# Mutating a nanobody against YecH

The target is the uncharacterized *Escherichia coli* protein YecH.

Target sequence: MDSIHGHEVLNMMIESGEQYTHASLEAAIKARFGEQARFHTCSAEGMTAGELVAFLAAKGKFIPSKDGFSTDQSKICRH

Starting nanobody, numbered sequentially along the chain: EVQLVESGGGVVQPGGSLRLSCAASGFTISDRWMYWYRQAAGIERELIASILTSGSTIYVKSVKGRFTISRDNSENTMYLQMNSLRAEDTGLYYCATNEFRDGIILAPNHWGQGTLVTVSS

Predicted structure:
């Protein structure tokens, strides 16, 4: 089973242009990538969708607003 | 008022163990995502472990298998059990939490003052 890099979730958020809650983001991730998908970043592996959301929040990847939260290109890690 | 107070740091030899505590007040610890970060001299603070409201835990690769995050809801306290300590684990350890508003995740905005862990031979 291939693992999905967390930047793909950030790109999904950017492409949609939506404002999310933690519940709606987790649901969107599962709908896009599958309910059993696993995720990784440079520093962590084997995360579920919900674990990834918490991880990205802890890394400061989300931009809050009155209607929810989003992200932008500046939050995507580059190599 | 939300407060987080870390304790349990100290000096240990390589291979040793420590248990850090993060006592929380002003909120119920099981209602929020809780985090441990550490900061070595000259380096940006790094996330090392998380525990979600569900009890699910996440570890970064550098500590996975050696550190265990947990919480005791009756004491409103989070813990970090650190085993097989190495020199690179030396640093100031912080606990932190996000604020939630109607399901909207805010960046971690409540931090303790930190507890120092020194691993030296």
């Amino acid at each position: 089973m291939d693992s999905i890099h967390g930047h793909e979730v950030l790109n999904m958020m950017i492409e949609s242009g939506e404002q999310y809650t933690h519940a709606s983001l987790e649901a969107a991730i599962k709908a896009r990538f599958g309910e059993q998908a696993r995720f990784h970043t440079c520093s962590a592996e084997g995360m579920t969708a919900g674990e990834l959301v918490a991880f990205l929040a802890a890394k400061g990847k989300f931009i809050p607003s009155k209607d929810g939260f989003s992200t932008d290109q500046s939050k995507i890690c580059r190599h | 008022e939300v407060q987080l107070v870390e304790s349990g740091g100290g000096v240990v030899q390589p291979g040793g163990s420590l248990r850090l505590s993060c006592a929380a007040s002003g909120f119920t610890i099981s209602d929020r995502w809780m985090y441990w970060y550490r900061q070595a001299a000259g380096i940006e603070r790094e996330l090392i472990a998380s525990i979600l409201t569900s009890g699910s835990t996440i570890y970064v690769k550098s500590v996975k298998g050696r550190f265990t995050i947990s919480r005791d809801n009756s004491e409103n306290t989070m813990y970090l059990q650190m085993n097989s300590l190495r020199a690179e684990d030396t640093g100031l350890y912080y606990c932190a939490t996000n604020e939630f508003r109607d399901g909207i995740i805010l960046a971690p905005n409540h931090w303790g003052q930190g507890t120092l862990v020194t691993v030296s031979s």

All structures and outcomes here are computed rather than measured, so read every effect on binding as a prediction.

## Design 1

Trp33Met/Tyr59Leu/Ile105Met is predicted to diminish binding, so the starting nanobody remains the template for further mutations. In CDR1, the broad Trp33 ring covers target His22, Val53 and Ala54, whereas methionine reaches only Ala54. In CDR3, Met105 gives up isoleucine's contacts with target Phe62 and Phe69. Either loss could matter, while CDR2 position 59 stays at the fringe.

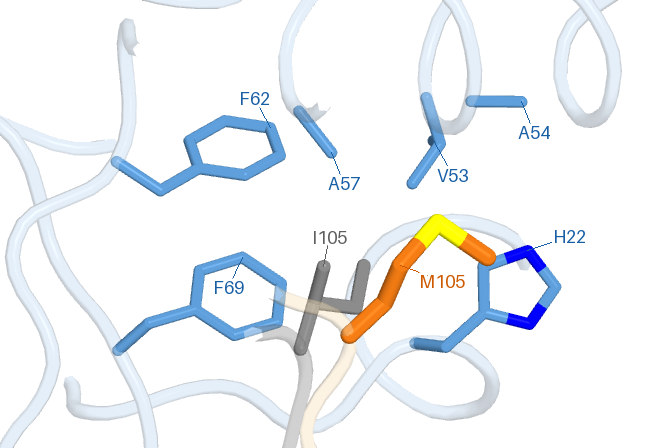
Ile105Met, with the old side chain gray and the new one orange, lies among target residues in blue, including His22, Phe62 and Phe69. These views use one predicted model apiece and draw its polar contacts as dashes; the text follows the consensus of the predictions, so the two can differ.

## Design 2

With Gly103Asn/Ile104Ser, both in CDR3, predicted affinity falls. Asn103 rests against target Thr21 but lacks glycine's backbone hydrogen bond to target His22. The small, polar Ser104 loses isoleucine's packing against target Gly68 and Phe69. This design cannot separate the two effects.

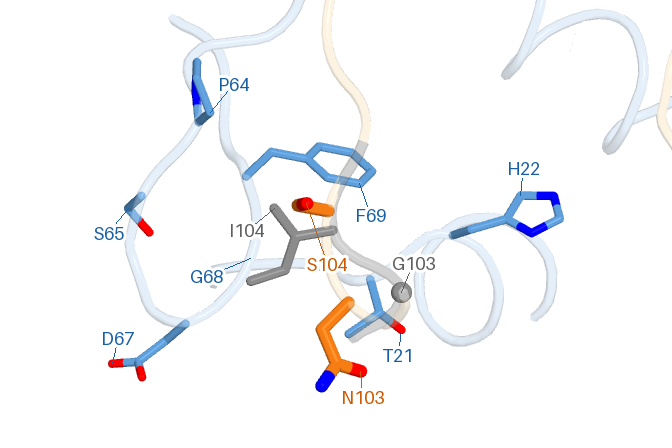
Gly103Asn/Ile104Ser is shown with target Thr21, His22, Gly68 and Phe69.

## Design 3

Asn98Phe/Phe100Thr/Ile104Tyr leaves predicted affinity about level, and the template stays. Neither Phe98 nor Thr100 engages the target consistently. Tyr104 trades target Phe69 for Thr21 and Asp67, and binder Gly103 loses its backbone bond. Binder Leu106 picks up target His22 and Phe69, so CDR3 may compensate by rearranging.

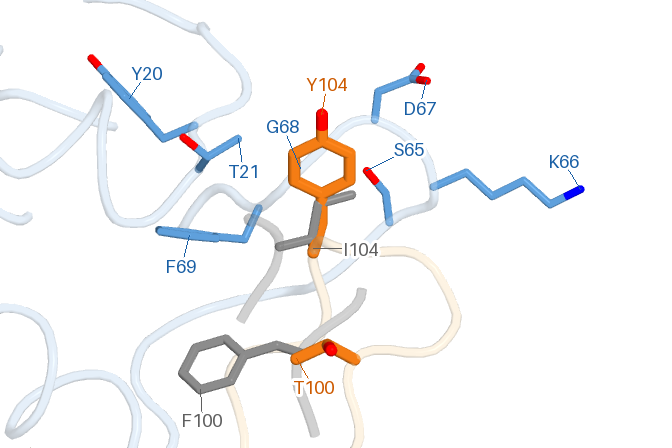
Phe100Thr/Ile104Tyr appears with target Thr21, Asp67, Gly68 and Phe69.

## Design 4

After Trp33Tyr/Gly103His, the modelled interaction is about as strong as before, and neither mutation is kept. Tyr33 still lies against target Ala54 and hydrogen-bonds to target His22, suggesting that a ring with a polar group can stand in for tryptophan. His103 preserves the backbone bond to target His22, so that bond does not require glycine.

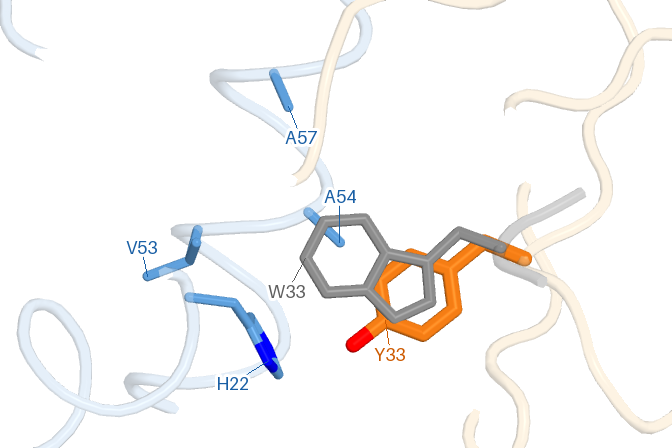
Trp33Tyr is drawn beside target His22, Val53, Ala54 and Ala57.

## Design 5

Glu99Asp/Ile104Gly makes little difference to predicted binding and is not carried forward. CDR3 position 99 has no lasting contact either way. Removing the Ile104 side chain costs its packing, but the loop finds other partners: binder Gly103 bonds to the backbone of target Ser65 instead of His22, and binder Ile105 meets target Pro64.

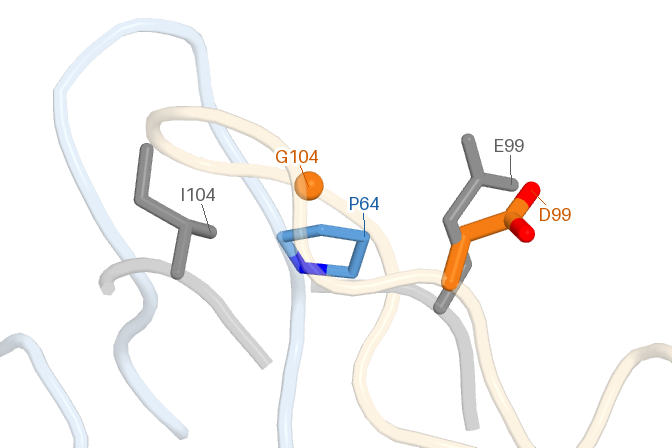
Glu99Asp/Ile104Gly is shown with target Pro64, the old binder superimposed on the new pose.

## Design 6

With Trp33Ser/Ile104Tyr, the modelled interaction gets weaker. Ser33 loses all of tryptophan's packing, and binder Tyr35 loses its hydrogen bond to the target Ala54 backbone. Tyr104 bonds to the backbone of target Lys66. Since Ile104Tyr is tolerated in design 3, the missing ring at 33 is the likelier cause.

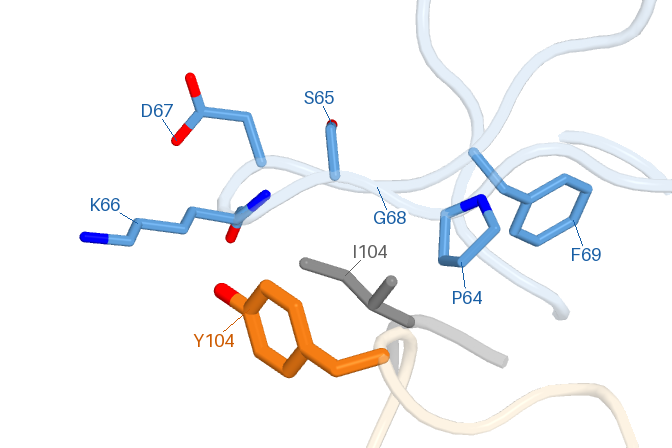
Ile104Tyr sits alongside the target stretch from Pro64 to Phe69.

## Design 7

Ile58Val/Pro108Ile is predicted to boost binding, and this design becomes the template. In CDR2, Val58 touches the same target residues as isoleucine (Met47, Glu51 and Phe55) with one carbon fewer. In CDR3, Ile108 loses proline's contact with target Ala58. The contacts do not explain the gain, although valine may fit this largely hydrophobic patch more comfortably.

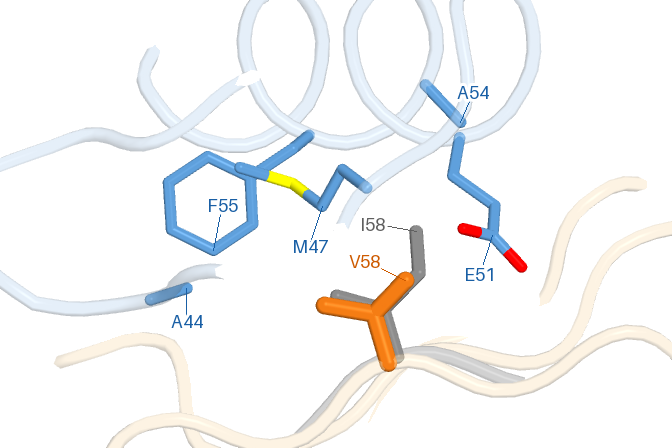
Ile58Val faces target Met47, Glu51 and Phe55.

## Design 8

Val58Ile/Phe100Glu makes predicted affinity fall. The restored Ile58 misses target Phe55, and nearby binder Ser56 loses its hydrogen bond to target Glu51. Binder Phe100 touches target His22 in this template, and glutamate keeps that contact while adding a hydrogen bond. The result fits a preference for valine at 58, but the new charge at 100 could also contribute.

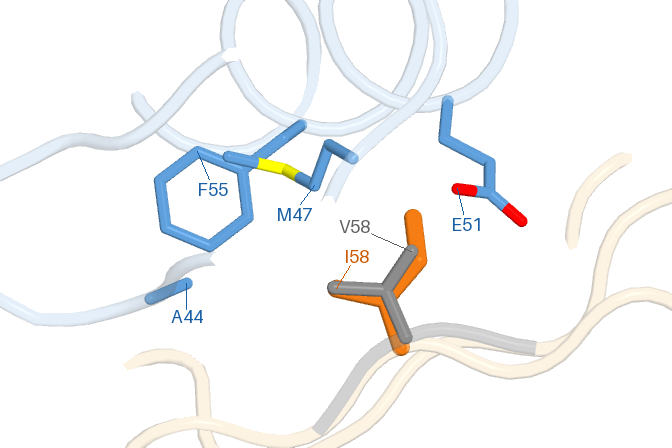
Val58Ile is shown with target Ala44, Met47, Glu51 and Phe55.

## Design 9

With Thr57Glu/Ile104Ser, predicted affinity holds roughly steady, and the template is unchanged. CDR2 position 57 only grazes target Glu51 before and after. Ser104 hydrogen-bonds to the target Gly68 backbone, perhaps offsetting lost packing against target Phe69. Tolerance of serine here casts suspicion on Asn103 in design 2, though the templates differ.

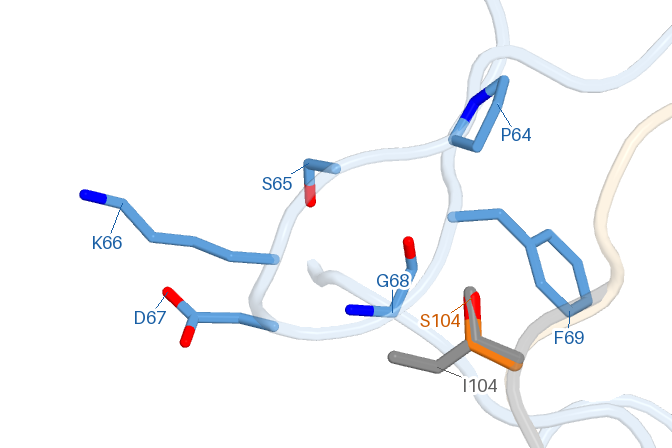
Ile104Ser appears near target Pro64, Gly68 and Phe69.

## Design 10

Val58Arg/Phe100Ile is predicted to diminish binding sharply. Arg58 retains valine's packing partners, adding a salt bridge to target Glu51 and a hydrogen bond to the target Gly46 backbone. These look attractive, but confining a long, charged side chain beside target Met47 and Phe55 may cost more than they repay. Ile100 also loses phenylalanine's contact with target His22, so the cause is not isolated.

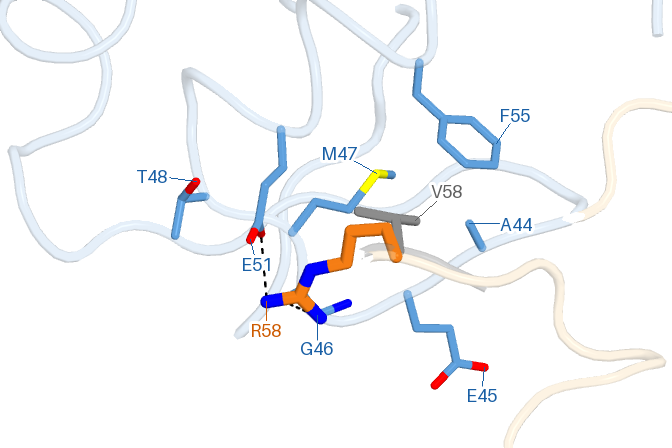
Val58Arg lies among target Gly46, Met47, Glu51 and Phe55.

## Design 11

With Ile29Leu/Leu106Gln, predicted affinity rises, and both mutations join the template. CDR1 position 29 makes no stable target contact in either form, while Gln106 in CDR3 only brushes target Pro64, against which leucine packs. No new contact accounts for the improvement. Glutamine may simply suit a partly exposed position.

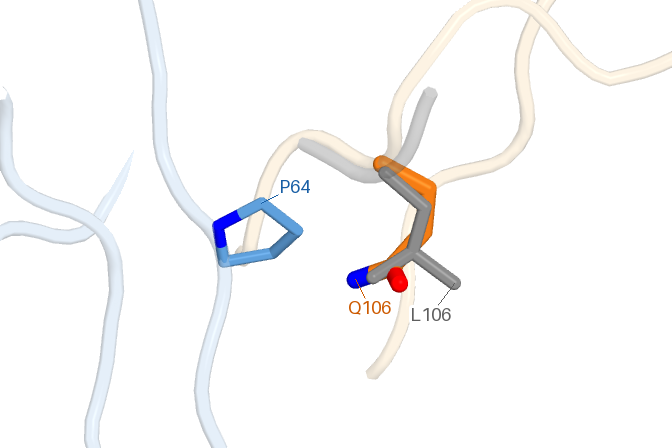
Leu106Gln is drawn next to target Pro64.

## Design 12

Leu52Val/Gln106Tyr makes the modelled interaction weaker. In CDR2, Leu52 presses against target Glu51 and Ala54, which the shorter valine hardly reaches. Tyr106 restores packing against target Pro64, without a net benefit. Lost reach at 52 is a plausible cause, as is the return of a large, mostly nonpolar group at 106.

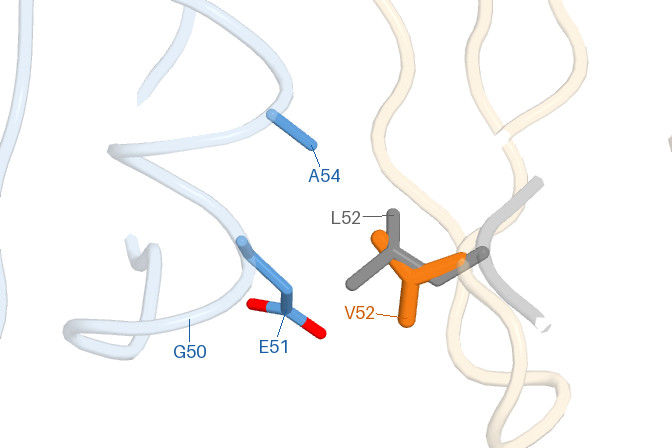
Leu52Val faces target Gly50, Glu51 and Ala54.

## Design 13

After Glu99Asp/Phe100Ile/Ala107Pro, all in CDR3, the modelled interaction gets stronger, giving a new template. Asp99 has no persistent contact, Ile100 gives up target His22, and Pro107, like alanine, only skims target Pro64. Binder Ile104 shifts from target Phe69 to Pro64. The contacts offer no clear explanation, though loop shape may matter. The presence of Ile100 here points to Arg58 as the main liability in design 10.

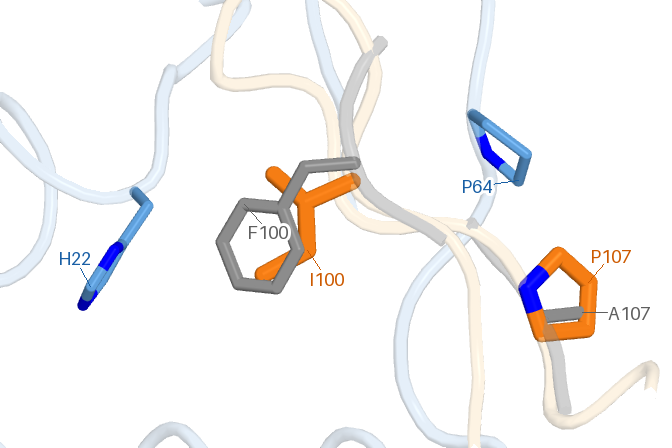
Phe100Ile/Ala107Pro is shown with target His22 and Pro64.

## Design 14

Leu29Ile/Pro107Ala leaves predicted affinity essentially unchanged, and the template keeps Leu29 and Pro107. Neither restored residue holds a target contact. Framework Lys61 of the binder loses its salt bridge to target Glu45 at no evident cost. These reversions suggest that the gains in designs 11 and 13 owe more to their other mutations.

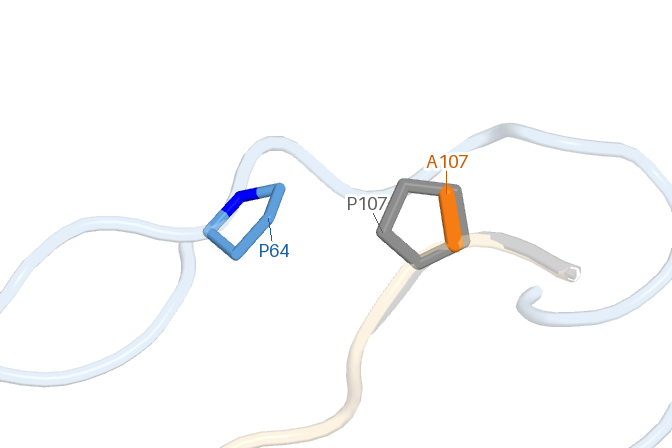
Pro107Ala appears with target Pro64.

## Design 15

Pro107Ala/Ile108Pro has little effect on the modelled interaction, so the template stands. Ile108 contacts target Ala58 in this template, and proline does likewise, while position 107 remains peripheral. That Pro108 can return without a clear penalty supports Val58 as the more useful mutation in design 7, without proving it.

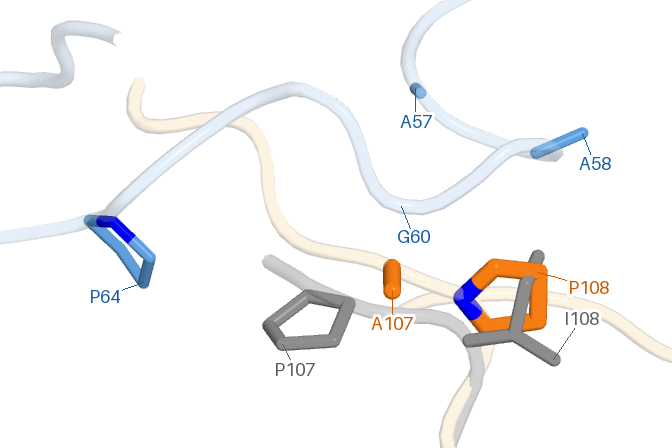
Pro107Ala/Ile108Pro is drawn with target Ala57, Ala58, Gly60 and Pro64.

## Design 16

With Trp33Phe/Ile104Gly, predicted affinity falls steeply. Phe33 still meets target His22 and Ala54, but Gly104 loses the packing against target Pro64 and Gly68. Binder Tyr35, Leu47 and Val60 also lose packing against target Ala54, Lys59 and Phe55, respectively. Because Gly104 is tolerated in design 5, either phenylalanine poorly replaces a larger, more polar ring, or this version of CDR3 may depend more on Ile104.

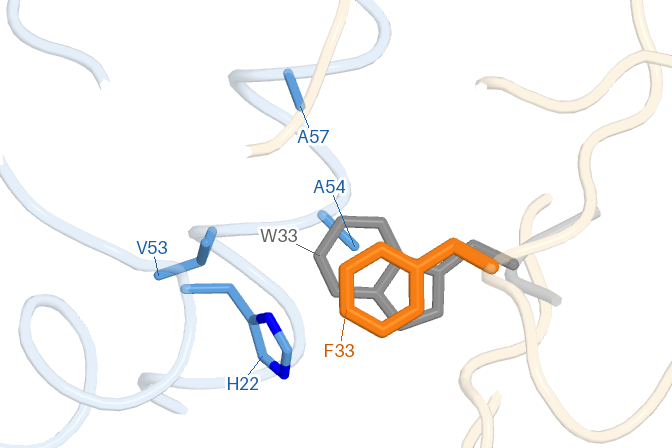
Trp33Phe sits beside target His22, Val53, Ala54 and Ala57.

## What YecH wants from a binder

Design 13 is the best overall, with predicted binding far stronger than at the start. It carries Ile29Leu/Ile58Val/Glu99Asp/Phe100Ile/Leu106Gln/Ala107Pro/Pro108Ile.

Final sequence: EVQLVESGGGVVQPGGSLRLSCAASGFTLSDRWMYWYRQAAGIERELIASILTSGSTVYVKSVKGRFTISRDNSENTMYLQMNSLRAEDTGLYYCATNDIRDGIIQPINHWGQGTLVTVSS

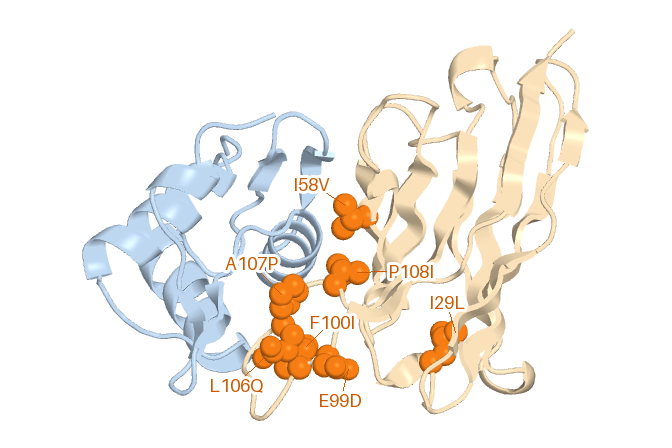
The final complex shows the target in pale blue and the binder in pale orange, with side chains that differ from the start as orange spheres.

The predictions favor aromatic and aliphatic side chains against the target helix around Glu51 to Ala58. At binder position 33 they favor tryptophan, with tyrosine tolerated, while designs carrying methionine, serine or phenylalanine fare worse. Leucine appears preferable to valine at 52. Compact valine suits 58, where arginine looks especially costly despite its salt bridge. Every design combines mutations, so these preferences are inferences.

Several binder residues carry the modelled interface but are never varied. Tyr35 and Tyr37 hydrogen-bond to the backbone of that helix, Leu47 and Val60 rest against target Phe55, and Ser56 bonds to target Glu51. Binder Lys61 engages the backbone of target Cys42 and Ser43 and the charge of target Glu45.

In CDR3, the best prediction has the Gly103 backbone bonded to target His22 and hydrophobic Ile105 against target His22, Phe62 and Phe69. Designs with Asn103 or Met105 fare worse. Position 104 sometimes accepts substitutes, but isoleucine is the safest choice, and polar glutamine appears to suit 106. Extra contacts alone are a poor guide here, since the predicted gains come without new hydrogen bonds or salt bridges to the target.